The target is the probable endolytic peptidoglycan transglycosylase RlpA from Candidatus Marinimicrobia.

Target sequence: MNYRVVFLGLSAILLFSCASSPRYTYERDYRRKTGEGIADLIKGVKHTAIMTASFYGKDFHGRKTSSGEIFDMYGLTAAHKTLPLGTIIKVTYLKTGKSVIVKINDRGPFIPGRDLDLSYGAAAKIGLDKDGVGKVKVTVIKWGDE

Starting minibinder: MVLKRFRAGDIVYLAKKTESGRYDFVGSNYGDPSSENPIKSFKSEKDLMAFVKKFVEKYPEVKETDEEQ

Nothing here was tested in a lab: all structures and binding effects are computed predictions.

Binder strand residue N37 hydrogen-bonds to the target's R107 backbone and touches its F110, while R22 has no lasting contact. Do the replacements R22L and N37R improve predicted binding?

Result: Yes, and this candidate becomes the running best. The binder shifts, and R37 keeps target F110 while forming a salt bridge with D106. That pairing probably helps, though L22, still without a partner, may contribute.

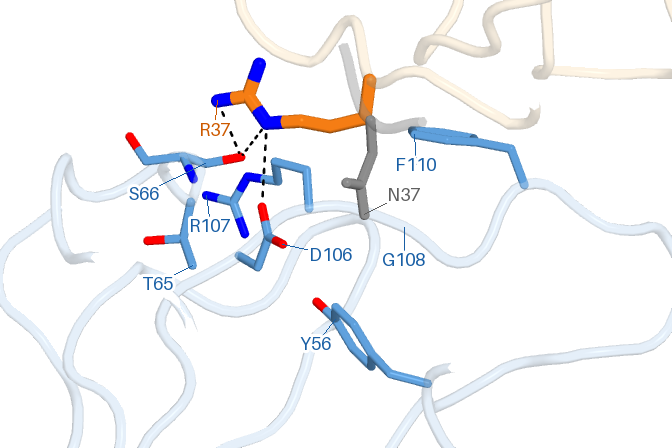
N37R near target D106, R107 and F110, with the old side chain gray, the new one orange and target residues blue. Only one of the repeated predictions is pictured each time, with dashes for its possible hydrogen bonds; the description keeps to bonds found in a majority of the models.

Neither strand residue R7 nor loop residue D10 holds the target steadily. How do R7D and D10N change binding?

Result: They erode predicted binding and are dropped. Neither new residue finds a partner, so contacts do not explain the loss.

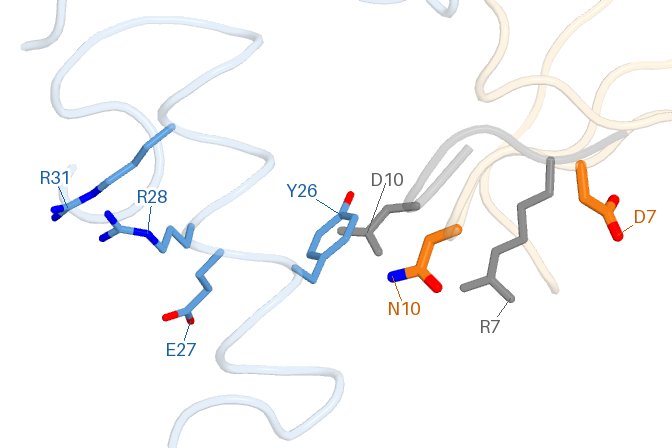
D10N and R7D with target Y26, E27, R28 and R31.

In the binder's loops, S35 rests against target R107 and E61 grazes P112. Is the effect of S35R with E61R positive, negative or null?

Result: Strongly negative in the prediction. R35 pairs with target E146 but sits beside the like-charged R107, a plausible penalty. R61 has no stable contact, and binder I11 loses target K81.

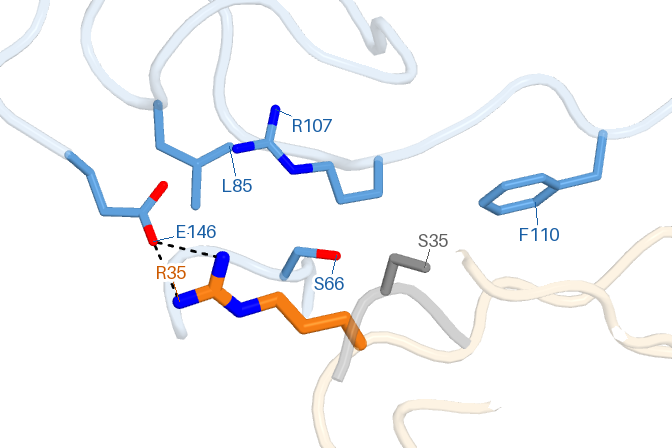
S35R with target S66, R107 and E146.

On the binder's strands, S28 grazes target F110, N29 touches F110 and hydrogen-bonds to the K81 backbone, and R37 pairs with D106. Do S28Y, N29F and R37H make a better binder?

Result: Yes, predicted binding rises, and all three enter the running best. In a shifted pose, H37 nestles among target Y56 and R107 through F110, hydrogen-bonding to D106, D117 and the R107 backbone. F29 meets target Y26, K81 and F110, while Y28 only skims F110. The rings at 29 and 37 likely fit better, though neither is tested alone.

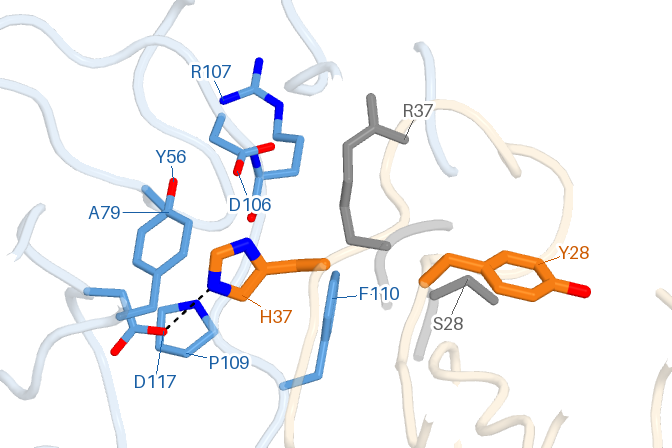
R37H and S28Y with target Y56, D106, F110 and D117.

Binder I11 leans on target F110, Y28 skims it, and H37 bonds to D106, R107 and D117. What do I11V, Y28S and H37Q do to binding?

Result: They sharply weaken predicted binding. V11 and S28 keep similar contacts, but the pose moves. Q37 bonds to target Y56 and D117 while losing D106, P109 and the backbone bond, suggesting that glutamine cannot stand in for the ring.

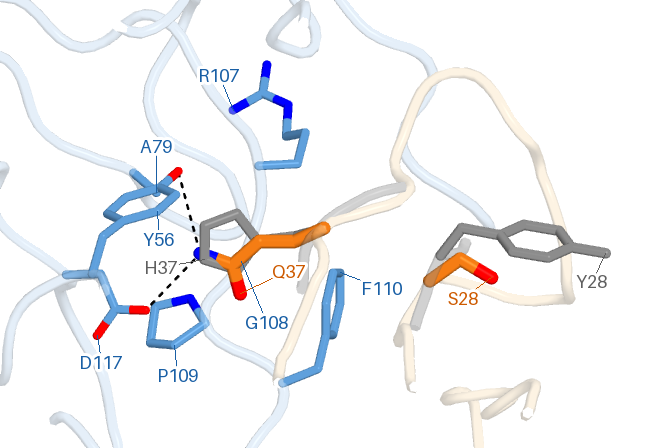
H37Q and Y28S with target Y56, P109, F110 and D117.

Binder loop residue E36 brushes target S66 and D106, and helix residue F55 lies against P112. Are E36R and F55L favorable, unfavorable or neutral?

Result: Very unfavorable, as predicted. The binder cannot be placed reliably, so the cause is unclear.

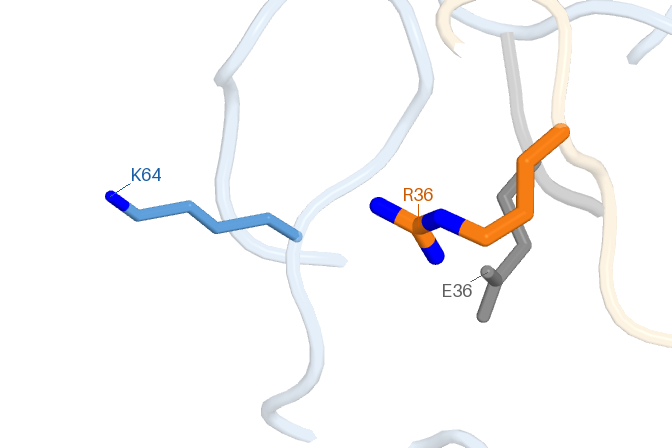
E36R with target K64.

Binder D10 has no regular partner, and E61 just reaches target P112. Do the loop replacements D10G and E61R strengthen binding?

Result: No, predicted binding falls steeply, and the pose is too uncertain to read contacts from. E61R has now appeared in two much weaker candidates, but never alone.

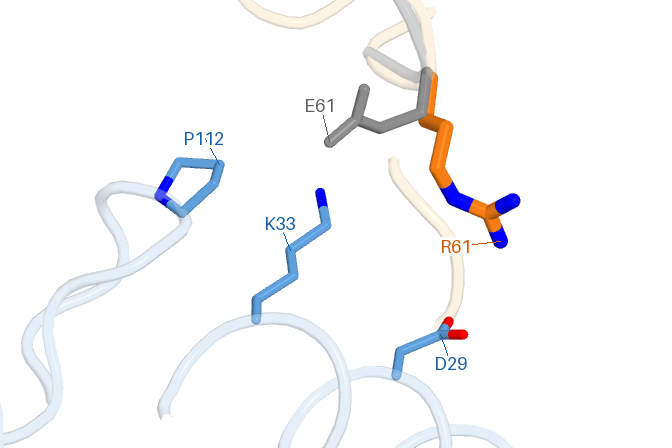
E61R, overlaid on the earlier design's pose, with target D29, K33 and P112.

Binder Y28 skims target F110, while F29 touches Y26, K81 and F110. How do Y28I and F29E affect binding?

Result: They greatly reduce predicted binding. I28 still skims target F110, but E29 keeps only F110. A carboxylate seems a poor substitute for a broad ring here, even with a lysine nearby.

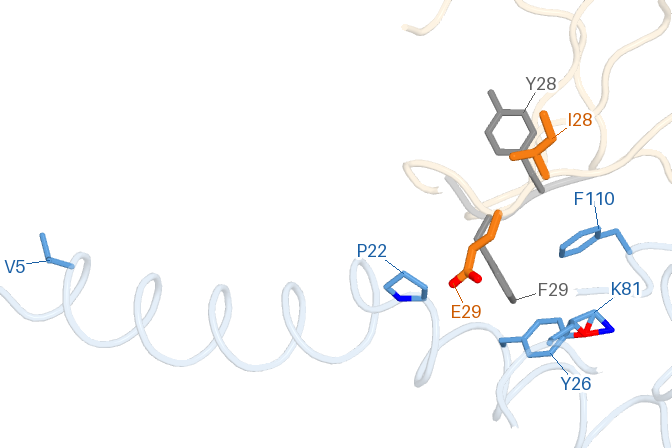
F29E and Y28I with target Y26, K81 and F110.

Binder F29 spans target Y26, K81 and F110, and loop residue P33 has no consistent contact. Is F29L with P33K positive, negative or null for affinity?

Result: The predicted effect is strongly negative. L29 retains only target F110, and K33 finds nothing. Hydrophobicity alone appears insufficient at 29, although losing proline could also loosen the loop.

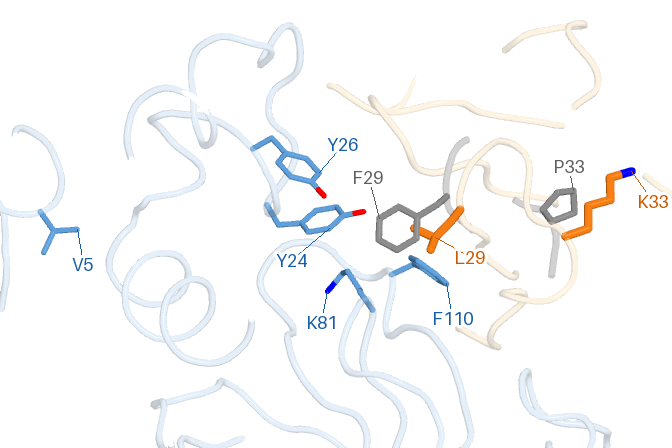
F29L and P33K with target Y26, K81 and F110.

Binder strand residue D24 forms a salt bridge with target R63, while helix residue M49 has no lasting contact. Do D24W and M49L tighten binding?

Result: Yes, modelled binding goes up, and both join the running best. W24 lies against target F60 and R63, while L49 gains no partner. Binder F29 also reaches target P22 and R23, and D10 meets T25. An indole can cover both an aromatic ring and an arginine, which may outweigh the lost salt bridge.

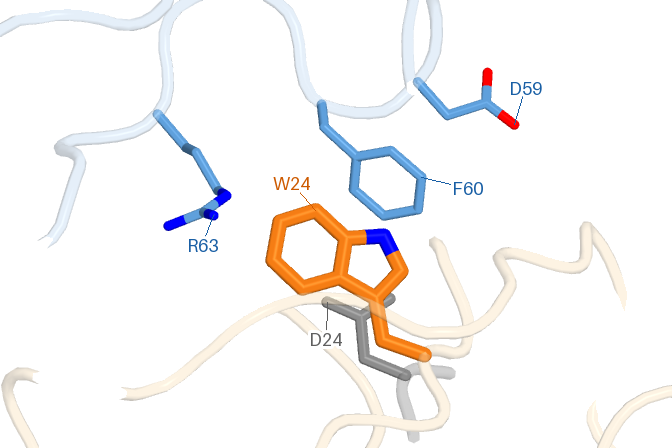
D24W with target D59, F60 and R63.

On a binder strand, L22 brushes target D59 and Y30 brushes P22. How do L22N and Y30M alter binding?

Result: They leave predicted binding about as it is, and the running best stands. Both light contacts vanish, suggesting they matter little. Binder Y59 gains target I111, while S41 loses its bond to D59.

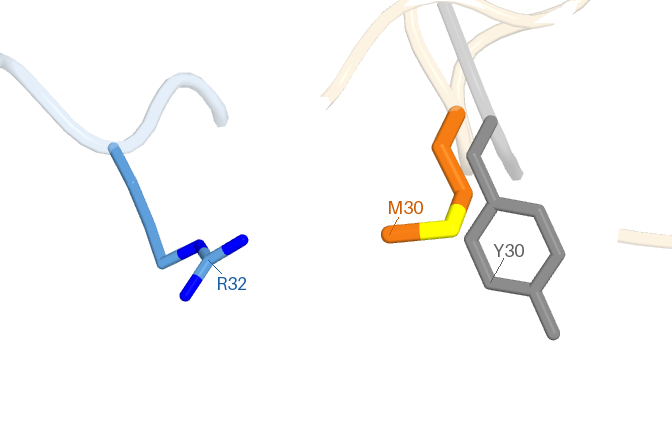
Y30M with target R32.

Binder F29 now covers target P22, R23, Y26, K81 and F110, and E36 grazes R63, S66 and D106. Do F29L and E36Q help, hurt or do nothing?

Result: They hurt predicted binding badly. Q36 makes a backbone hydrogen bond with target R63, but L29 again holds only F110. Binder D10 loses target T25, and D32 loses its salt bridge to R23. The ring probably secures this side of the interface.

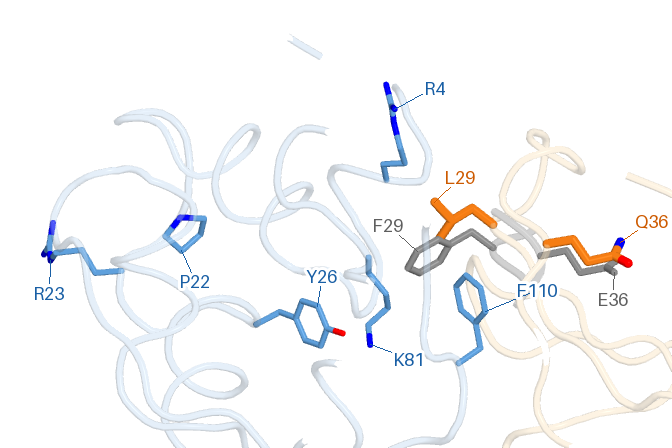
F29L and E36Q with target P22, R23, Y26, K81 and F110.

The backbone of binder loop residue S34 bonds to target S66, and H37 bonds to R63, D106, R107 and D117. Do S34T and H37Q raise affinity?

Result: No, predicted affinity is far lower. T34 preserves its bond, whereas Q37 keeps only the hydrogen bond to target D117 and loses touch with P109. Histidine's polar ring again looks like the important loss.

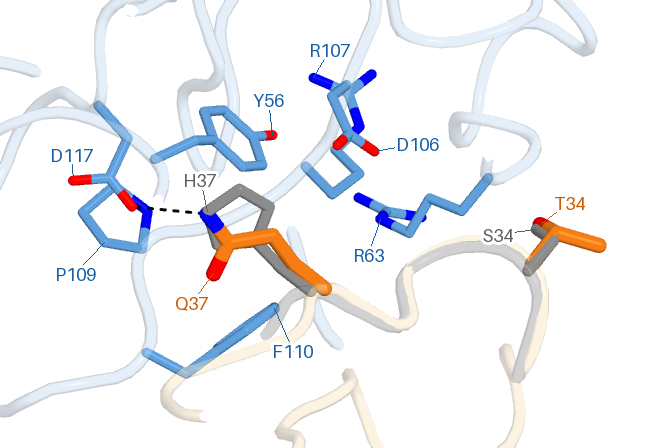
H37Q and S34T with target Y56, R63, D106 and D117.

Binder D10 touches target T25 near the like-charged D29, strand residue S41 bonds to D59 beside F60, and loop residue Y59 rests on P112. What do D10R, S41D and Y59F do?

Result: They lower predicted binding. R10 loses its contact, and F59 adds target I111. D41 trades a hydrogen bond for a like charge beside target D59, a likely cost. Binder contacts from F29, D32 and H37 also thin out.

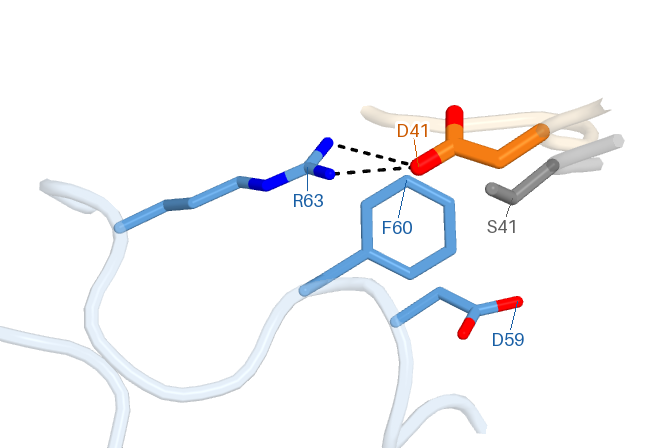
S41D with target D59, F60 and R63.

Binder F55 and Y59 both lie against target P112, and Y28 skims F110. Is the effect of Y28A, F55E and Y59H positive, negative or null?

Result: Heavily negative in the model. A28 still skims target F110, but E55 lets go of P112 and H59 only grazes it. The proline probably prefers large, nonpolar ring faces.

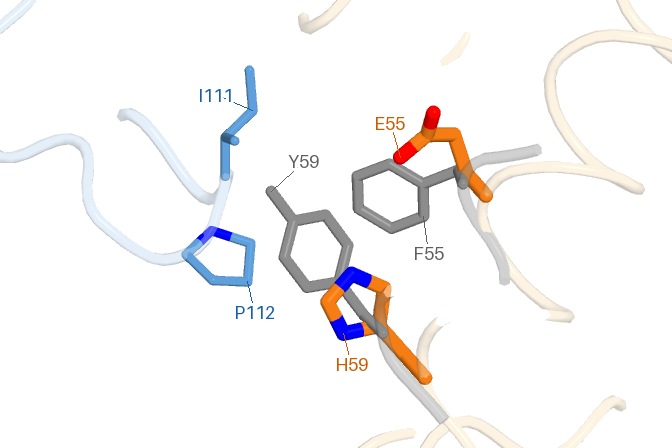
Y59H and F55E with target I111 and P112.

Binder W24 covers target F60 and R63, and strand residue I39 touches I111. Do W24F and I39M improve binding?

Result: No, binding is predicted to be worse. F24 keeps the same partners and M39 adds target F110, yet binder D32, H37 and P38 each lose a contact. The changed shapes may disturb the surrounding fit.

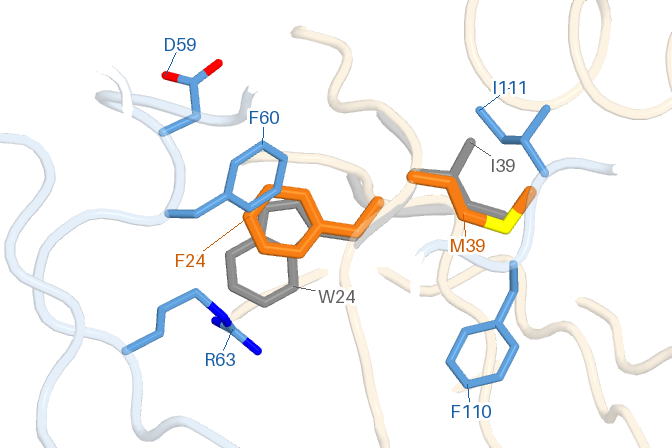
W24F and I39M with target F60, R63, F110 and I111.

Binder F29 covers the target patch around Y26, strand residue P38 touches Y56, F60 and R63, and S41 bonds to D59. How do F29G, P38F and S41N change binding?

Result: They severely erode predicted binding, leaving no dependable pose. Losing the ring at 29 fits earlier outcomes, but the three replacements cannot be separated.

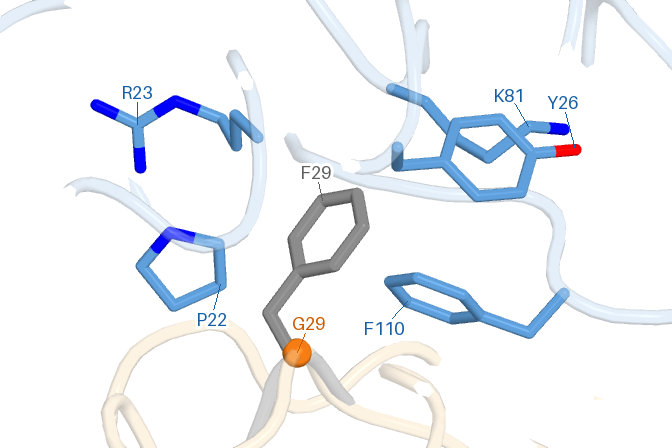
F29G, overlaid on the earlier design's pose, with target P22, R23, Y26, K81 and F110.

The best design overall carries R22L, D24W, S28Y, N29F, N37H and M49L. It is predicted to bind far better than the start, with a confidently modelled interface.

Final sequence: MVLKRFRAGDIVYLAKKTESGLYWFVGYFYGDPSSEHPIKSFKSEKDLLAFVKKFVEKYPEVKETDEEQ

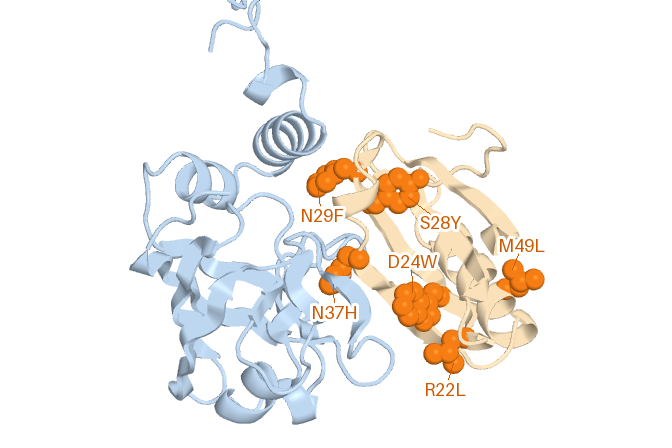
The final complex, with the target pale blue, the binder pale orange and side chains that differ from the start as orange spheres.

The predictions favor a binder that surrounds the target's F110 loop with rings, although every candidate combined replacements, so individual roles remain inferred. Binder position 37 does best with histidine, which fits against target Y56 and F110 while bonding to D106, D117 and the R107 backbone. Position 29 favors phenylalanine, reaching from target F110 and K81 to the helix bearing Y26, and position 24 favors tryptophan against F60 and R63.

In support, binder I11 and Y13 hold target F110, I39 meets I111, and the aromatic F55 and Y59 cover P112. A small, neutral hydrogen-bonding residue at binder position 41 suits target D59.

The predictions argue against glutamine at 37, against leucine, glutamate or glycine at 29, and against stripping the rings from target P112. They also disfavor like charges placed beside target R107 or D59, even when a salt bridge forms elsewhere.